Nanobody changes at a surface of phosphoheptose isomerase

The nanobody covers a largely nonpolar helical face of phosphoheptose isomerase from a Phycisphaerae bacterium, together with the protein's amino terminus and a neighbouring strand and loop. Polar and charged side chains border this patch. All structures and effects on binding described here are computed predictions, and none has been checked by experiment.

Target sequence: MTALIKNVQLALGNGHMILTCGNGGSAAEALHLSEELIGRYRSSRAPLKSICLCADTTALTCIANDFGFDHIYSRQVEALASKGDQLIVLSTSGNSPNILRALEVARARGAGTIGLLGADGGKARALCDLSIVVSGVDGAAVQEIHQMIIHILCESLEPA

Starting nanobody sequence: EVQLVESGGGQVETGGSLRLSCQASGSTSSIYLMAWFRQRPGKEREFVATIIGKTGIITYGSSVKGRFTISRDNAKSTVYLQMNSLKPEDTAVYYCYALLDDGHSWGQGTQVTVSS

Backbone model:
């Protein structure tokens, strides 16, 4: 947890962007994280740089139709991520192909990779610079713990 | 390293009350949050309640909201779950959970049985 907070604080403090993505319920959590950075969590503050790759449904359908569903996030990472940005992926399995492709492209572009993962972390674990792997519970409970992690992260970004 | 030990489980009649305790030991300053989960017979482990360490923000699962109360004693490194208006559906093994600065910890669980 501490390493996640430090990585995000440093990236934002240096003017870098936080990109988020996930599938299903984890896509909703990715949207929530980016919304709390651009908007606010509790107190009024300056907006923080974030974009959720799940948000533009026209981009998602276009990329899925023309390039395949495995590329819906990685193609956006290729276009949007710069060196020093951080990609945060949320995945209960750690094995979804579109998550793995996004992590690979993020690394190739010099972006940091952070995984909020479940199960054993899957293949995604090895592609993350750091990760939190929630093991021993089902996917719904993993997502609830991931939501608590999002709130802890957002709290750490509040003014003193 | 953090160790979690649950206590206070037992058998109670429908409508009764129990209070669970979870005592943390070891590097307790590394705890970001503590939570209660439960595993009902034949079901997967589900969320019950959580308290965030620094802010004290509390969240409940929908099935227990209004009946269960989470609280803590920071001096004792202990969280409590007050369970009121218990139902047979609340019969489960209750697990304490802690999210740490590096990793997480689970307790061994305590059995709660609510008879009809």
């Amino acid at each position: 947890m501490t390493a996640l907070i430090k990585n995000v604080q440093l990236a934002l403090g240096n003017g870098h962007m936080i990109l988020t993505c996930g599938n299903g319920g984890s896509a909703a959590e990715a949207l929530h994280l980016s919304e709390e950075l651009i908007g606010r969590y509790r107190s009024s503050r300056a907006p923080l740089k974030s974009i959720c790759l799940c948000a533009d449904t026209t981009a998602l359908t276009c990329i899925a139709n023309d390039f395949g569903f495995d590329h819906i996030y990685s193609r956006q990472v290729e276009a949007l991520a710069s060196k020093g940005d951080q990609l945060i992926v949320l995945s209960t399995s750690g094995n979804s192909p579109n998550i793995l492709r996004a992590l690979e492209v993020a690394r190739a572009r010099g972006a940091g990779t952070i995984g909020l993962l479940g199960a054993d972390g899957g293949k995604a674990r090895a592609l993350c610079d750091l990760s939190i792997v929630v093991s021993g519970v089902d996917g719904a409970a993993v997502q609830e713990i991931h939501q608590m992690i999002i709130h802890i992260l957002c709290e750490s970004l509040e003014p003193a | 390293e953090v160790q979690l030990v649950e206590s206070g489980g037992g058998q109670v009649e429908t409508g009764g009350s129990l209070r669970l305790s979870c005592q943390a030991s070891g590097s307790t300053s590394s705890i970001y949050l503590m939570a209660w989960f439960r595993q009902r017979p034949g079901k997967e482990r589900e969320f019950v309640a959580t308290i965030i360490g620094k802010t004290g923000i509390i969240t409940y699962g929908s099935s227990v909201k209004g009946r269960f109360t989470i609280s803590r004693d920071n001096a004792k490194s202990t969280v409590y779950l007050q369970m009121n208006s218990l139902k047979p559906e609340d019969t489960a093994v209750y697990y304490c959970y802690a999210l740490l600065d590096d990793g997480h910890s689970w307790g061994q669980g305590t059995q709660v049985t609510v008879s009809s």

Residues are numbered sequentially along each chain, without an antibody numbering scheme. Target residues are always identified as such; all others belong to the binder, whose three variable loops are CDR1, CDR2 and CDR3. Each variant is made from and compared with the parent sequence, the best design up to that point.

Problem: L33 in CDR1 rests against target M148 and I152 on the helical face. What does L33Q do?

Solution: The change is predicted to be deleterious, and leucine stays. Q33 reaches the same residues, while I52 trades target I152 for target H151 and the CDR2 backbone gains hydrogen bonds to target E155. A polar amide is probably a poorer partner for these nonpolar side chains.

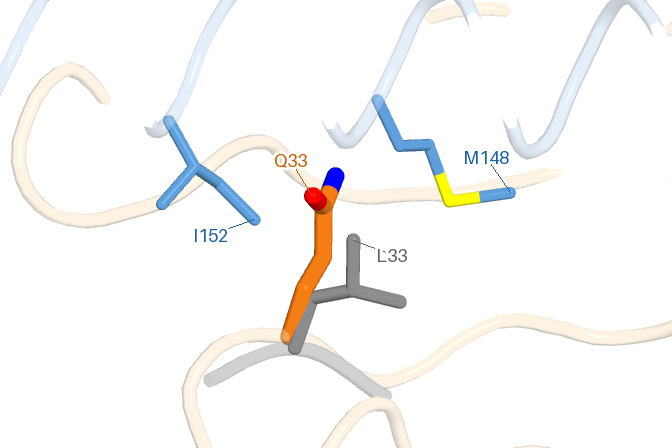
L33Q beside target M148 and I152, with the old side chain in gray, the new one in orange and target residues in blue. These views use one predicted model apiece and draw its polar contacts as dashes; the text counts only contacts that most of the models share.

Problem: H104 in CDR3 lies against target V134, at the end of the strand. How does H104E fare?

Solution: H104E is predicted to be beneficial and enters the parent sequence. E104 exchanges that contact for a hydrogen bond to target S135, and F37, F47 and I52 gain packing elsewhere. The carboxylate, a good hydrogen bond acceptor, seems to suit this polar loop.

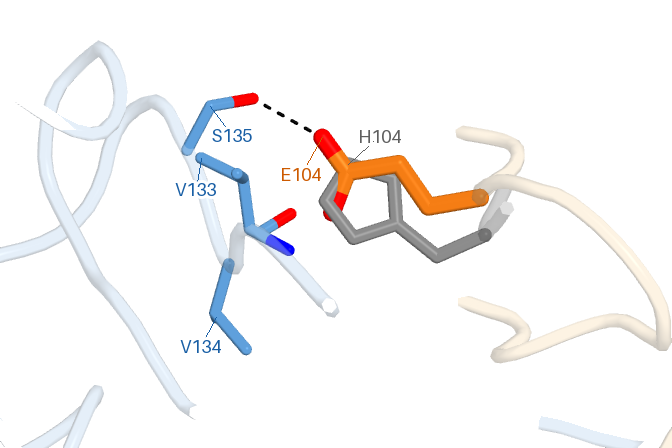
H104E with target V133, V134 and S135.

Problem: E104 now hydrogen bonds to target S135. What follows from E104S, which offers a small hydroxyl instead?

Solution: This variant is predicted to be deleterious, so glutamate remains. S104 only grazes target V133 and V134, and the hydrogen bond is gone. Serine lacks the charge and is probably too short to reach the same partner.

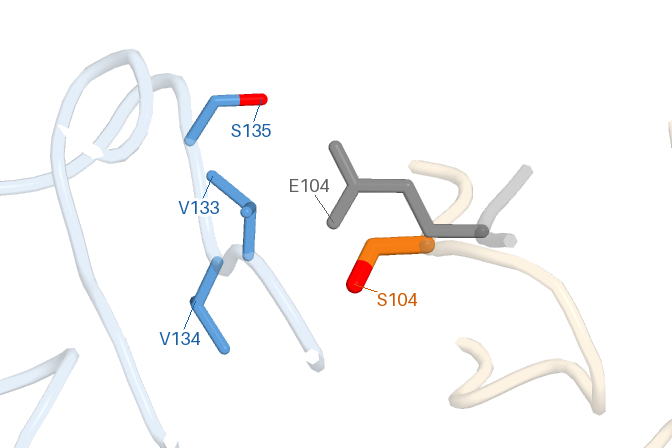
E104S near target V133, V134 and S135.

Problem: A35 in CDR1 lightly brushes target I145. D101 in CDR3 pairs its backbone with that of target M1 and T2, and makes a further hydrogen bond to the latter. What happens with A35K and D101N together?

Solution: The pair is predicted to be strongly deleterious and is dropped. The nanobody can no longer be placed reliably on the target. A long, charged lysine may fit badly beside the nonpolar helix, but its effect cannot be separated from the loss of charge at position 101.

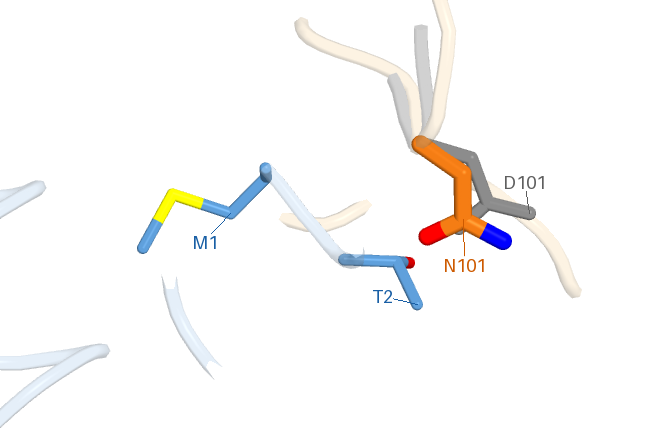
D101N near target M1 and T2, with the variant superimposed on the parent's pose.

Problem: I57 in CDR2 contacts target M148. What is the effect of introducing an aromatic ring with I57Y?

Solution: The prediction is beneficial, and this variant becomes the parent sequence. Y57 keeps target M148 and also reaches target H151, while T59 settles against the methionine too. The broad ring plausibly covers neighbouring turns of the helix better than isoleucine can.

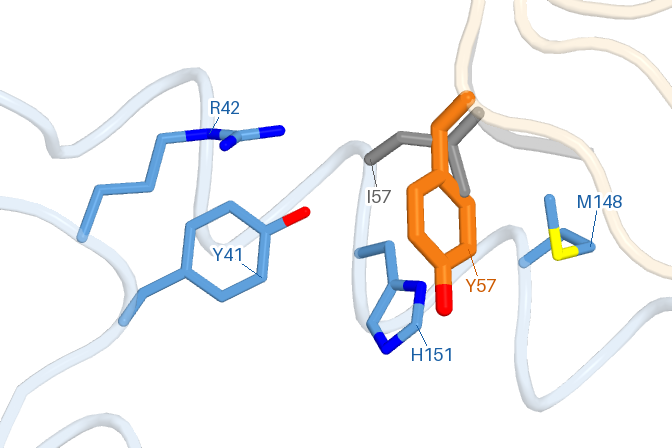
I57Y among target Y41, R42, M148 and H151.

Problem: In CDR3, Y97 skims target V134 and I145, and L99 sits against target I149. How does the design respond to Y97K with L99A?

Solution: These changes are predicted to be strongly deleterious, and neither is kept. No dependable binding arrangement emerges. Adding a charge and trimming a leucine could each spoil the match to this nonpolar surface, and the variant does not distinguish between them.

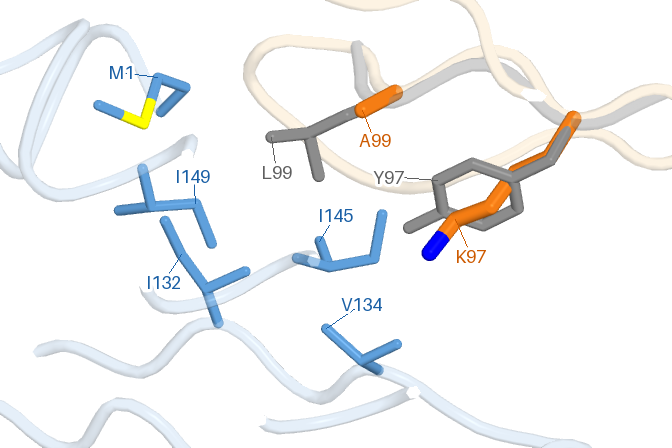
Y97K and L99A overlaid on the parent's pose, with target M1, I132, V134, I145 and I149.

Problem: L99W puts a larger nonpolar side chain where leucine meets target I149. What is the result?

Solution: Tryptophan is predicted to be strongly deleterious, so L99 stays. The modelled complex is too uncertain to assign new contacts. A likely explanation is that the space between the target's strand and helix cannot hold a rigid double ring.

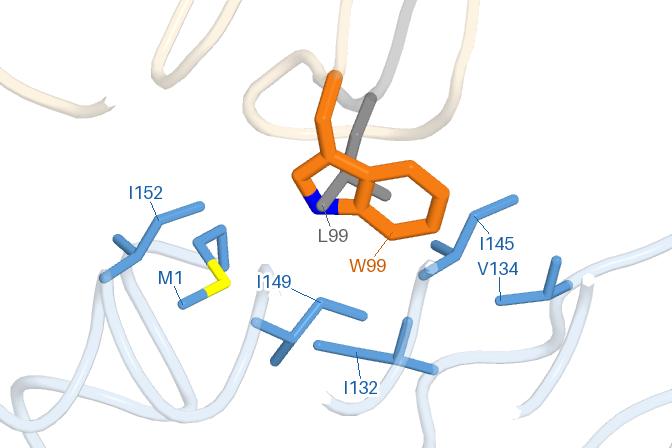
L99W with target M1, I132, V134, I145, I149 and I152.

Problem: Y57 lies across target M148 and H151, whereas Y97 has only glancing contact with target V134 and I145. What comes of Y57N plus Y97V?

Solution: Together they are predicted to be strongly deleterious, and both tyrosines remain. The nanobody shifts, with N57 meeting target R42 and hydrogen bonding to target E155, while V97 finds no lasting partner. Framework residues F37 and F47 lose target V137 and A141, respectively. Either missing ring might account for the shift.

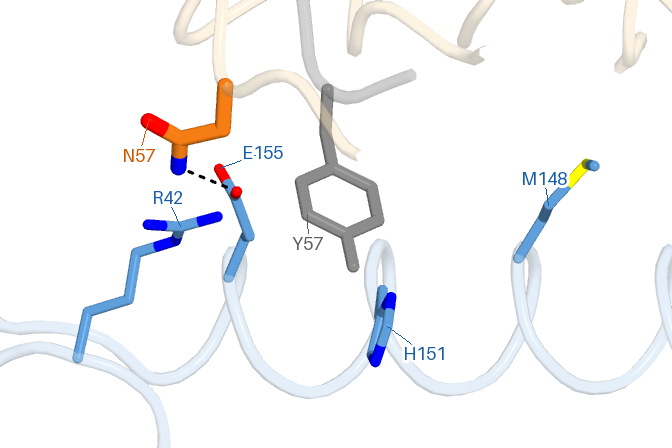
Y57N with target R42, M148, H151 and E155.

Problem: T59 in CDR2 touches target M148, alongside Y57. How does T59F compare with the parent sequence?

Solution: It is predicted to be strongly deleterious and is set aside. F59 reaches target H151, but Y57 leaves target M148 and H151 to contact and hydrogen bond with target R42. The rings appear to compete for the same stretch of helix.

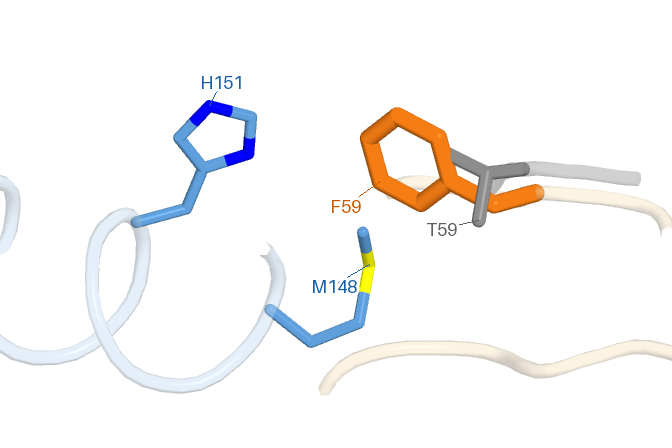
T59F beside target M148 and H151.

Problem: T50 in CDR2 contacts target M148, and D101 hydrogen bonds to target M1 and T2. What if both grow, through T50L and D101E?

Solution: The combination is predicted to be strongly deleterious, leaving the parent sequence as it is. L50 still meets target M148. E101 keeps the backbone pairing, but the additional hydrogen bond to target T2 gives way to simple packing. That loss, crowding at position 50, or both could be responsible.

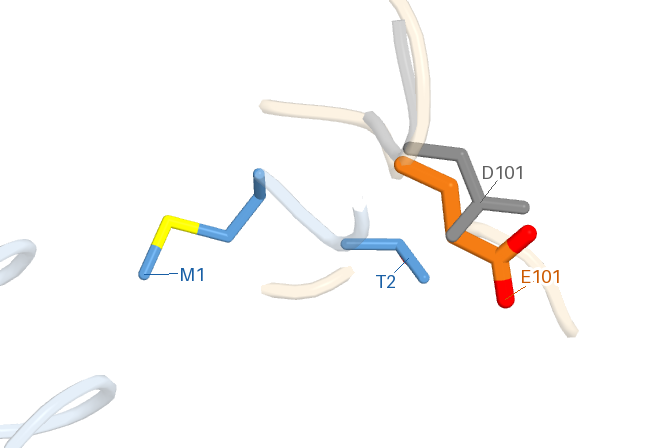
D101E at target M1 and T2.

Problem: T55 in CDR2 rests on target E155. What does placing a positive charge there with T55K do?

Solution: T55K is predicted to be deleterious and is not carried forward. Lysine only brushes target E155 and E158, forming no steady salt bridge, and Y57 loses target M148. A flexible charge at the edge of the interface may gain too little to repay the disturbed packing.

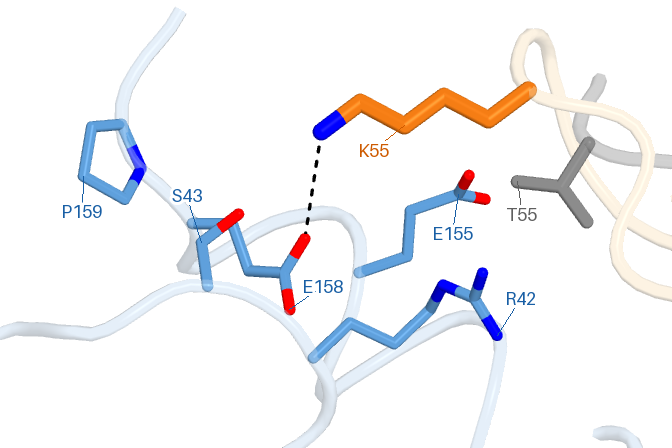
T55K near target R42, S43, E155, E158 and P159.

Problem: With Y57 in the parent sequence, E104 hydrogen bonds to both the backbone and the side chain of target S135. How does E104S behave in this setting?

Solution: Here it is predicted to be strongly deleterious, and E104 is retained. S104 makes no persistent contact with the target. As before, losing the hold on target S135 is the likely cost.

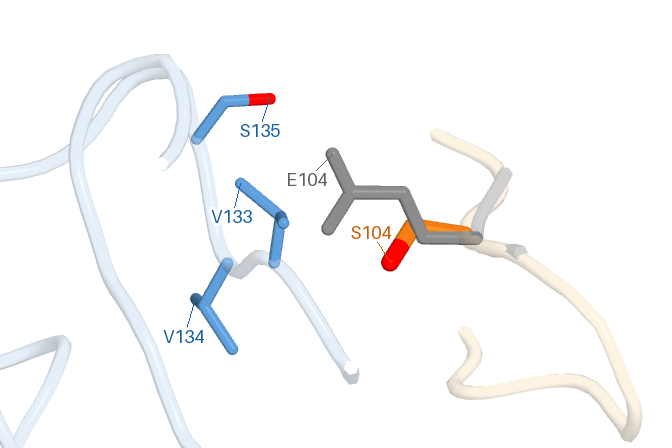
E104S alongside target V133, V134 and S135.

Problem: Y32 in CDR1 contacts target M1, T2, I5 and I152 and hydrogen bonds to the threonine, while T55 leans on target E155. What do Y32F and T55S do together?

Solution: They are predicted to be beneficial, and both join the parent sequence. F32 keeps target M1 and I152, and S55 forms a hydrogen bond to target E155. D101 also gains a hydrogen bond to the backbone of target M1. The tyrosine hydroxyl thus seems dispensable here, although neither change can be credited alone.

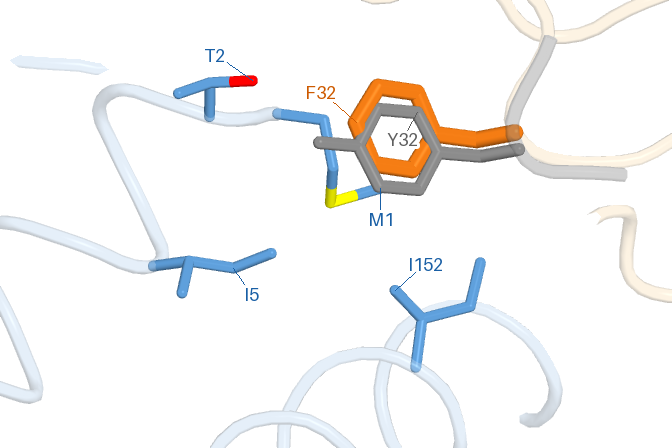
Y32F with target M1, T2, I5 and I152.

Problem: L33 now touches target I145 and M148, and L99 touches target I132 and I149. What is the outcome of L33V with L99I?

Solution: The variant is predicted to be neutral, so the parent sequence keeps both leucines. V33 meets target M148 and I152, and I99 meets target I145 and M148. These similar aliphatic side chains apparently exchange one set of nonpolar contacts for a comparable one.

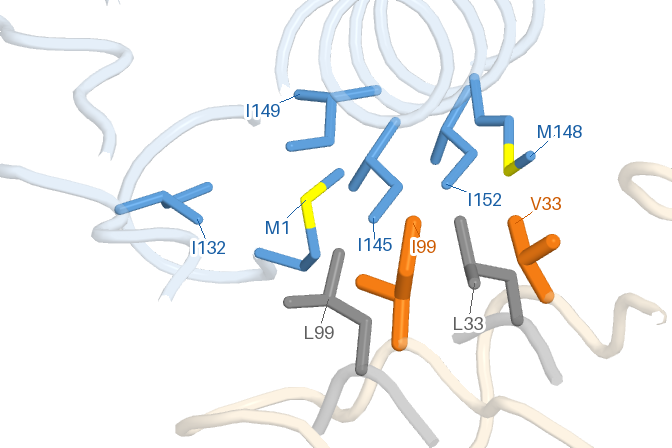
L99I and L33V among target M1, I132, I145, M148, I149 and I152.

Problem: K54 in CDR2 has no regular partner on the target. How does K54S turn out?

Solution: The predicted effect is neutral, and lysine stays. S54 makes only marginal contact with target E155, which suggests that neither side chain contributes much to the interface.

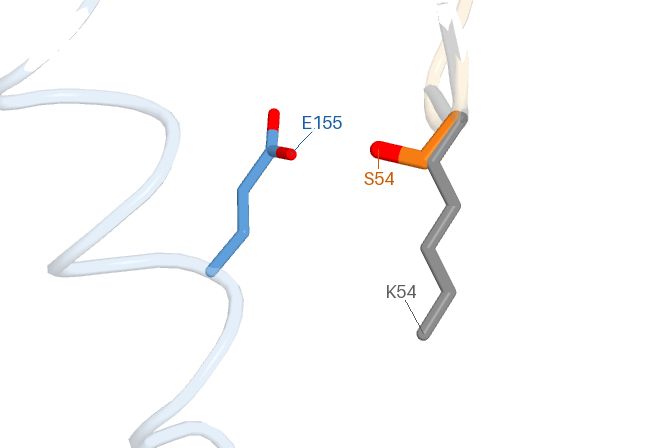
K54S near target E155.

Problem: E104 lies against target S135 and hydrogen bonds to its backbone and side chain. What happens when E104Q replaces the acid with an amide?

Solution: The change is predicted to be deleterious and is not adopted. Q104 keeps the hydrogen bonds, though its packing against target S135 goes and T59 loses target M148. The contacts explain this only partly; a charged acceptor may make stronger bonds here than an amide does.

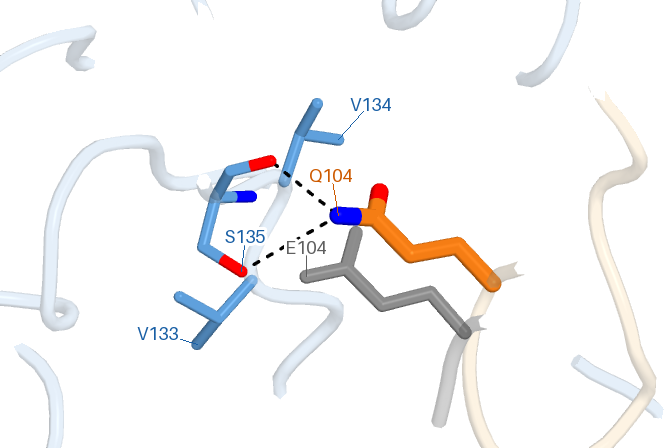
E104Q beside target V133, V134 and S135.

Problem: G53 in CDR2 makes no lasting target contact, while E104 holds target S135. How does a variant with G53I and E104D fare?

Solution: It is predicted to be beneficial and becomes the parent sequence. I53 also lacks a steady partner, and D104 preserves the hydrogen bonds. Framework W106 gains a hydrogen bond to the backbone of target S135, and Y97 meets target I145. The shorter acid may draw CDR3 closer, though an indirect effect of I53 on CDR2 cannot be excluded.

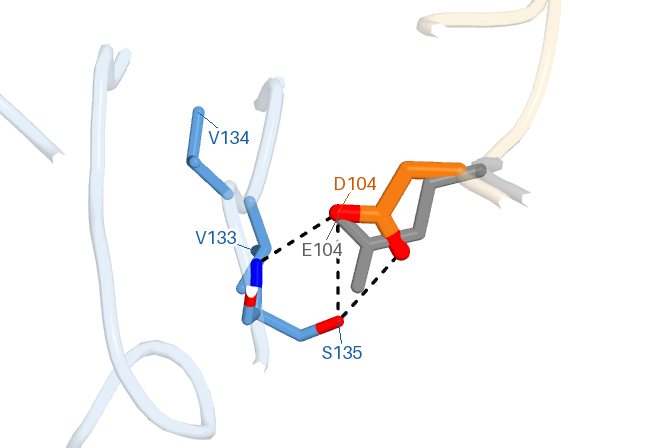
E104D with target V133, V134 and S135.

Problem: T50 sits against target M148, and L99 against target I132 and I149. What results from T50W combined with L99V?

Solution: This pair is predicted to be deleterious, and the parent sequence stands. W50 spreads over target Q147, M148 and H151, while V99 gives up the leucine's partners for target I152. F37 loses target A141, and R45 loses target V137. These losses may outweigh the ring's added coverage, but the changes are not tested separately.

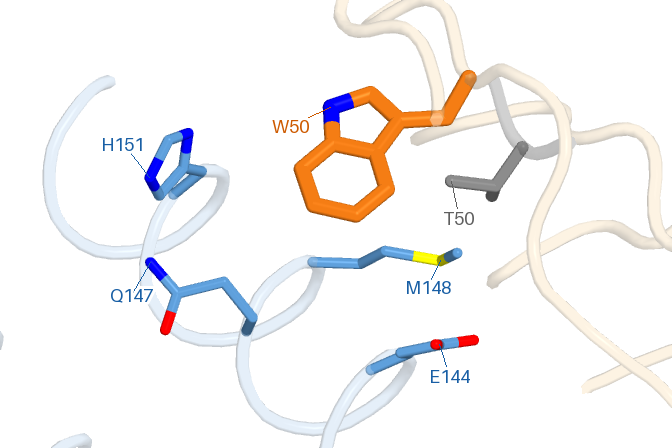
T50W among target E144, Q147, M148 and H151.

The best design overall carries Y32F, G53I, T55S, I57Y and H104D relative to the start. It is predicted to be far better than the starting nanobody, and its interface is modelled with confidence.

Final sequence: EVQLVESGGGQVETGGSLRLSCQASGSTSSIFLMAWFRQRPGKEREFVATIIIKSGYITYGSSVKGRFTISRDNAKSTVYLQMNSLKPEDTAVYYCYALLDDGDSWGQGTQVTVSS

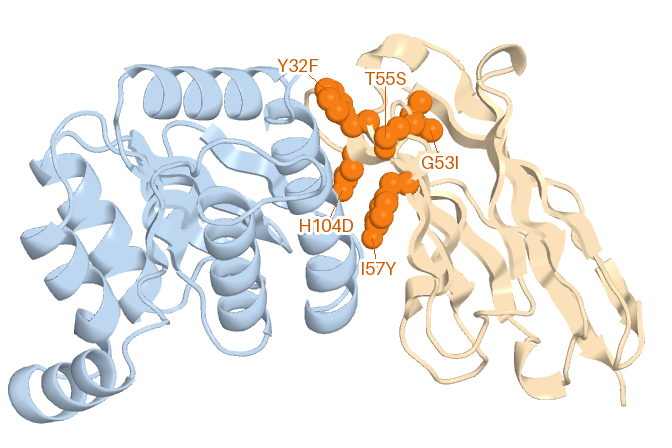
The whole final complex, with the target in pale blue, the binder in pale orange and side chains that differ from the start as orange spheres.

Against this target, the predictions favor a nonpolar centre of well-matched size. L33 and L99 supply medium aliphatic side chains for target I132, I145 and I149, with the valine and isoleucine pair doing about as well. F32 covers target M1 and I152, F37 and Y97 meet target I145, and the ring of Y57 spans target M148 and H151. T50, I52 and T59 complete the packing around that methionine.

Around the centre, they favor short polar side chains that make hydrogen bonds: D101 at the target's amino terminus, S55 at target E155, and an acid at position 104 for target S135. Single changes support Y57 and the acid at 104, whereas F32, I53, S55 and the choice of aspartate over glutamate at 104 are supported only in pairs.

The predictions argue against glutamine at 33, lysine at 55, phenylalanine at 59, tryptophan at 99 and removing the charge at 104. With less certainty, because they come in paired changes, they also disfavor lysine at 35 or 97, larger residues at 50 and replacements for D101.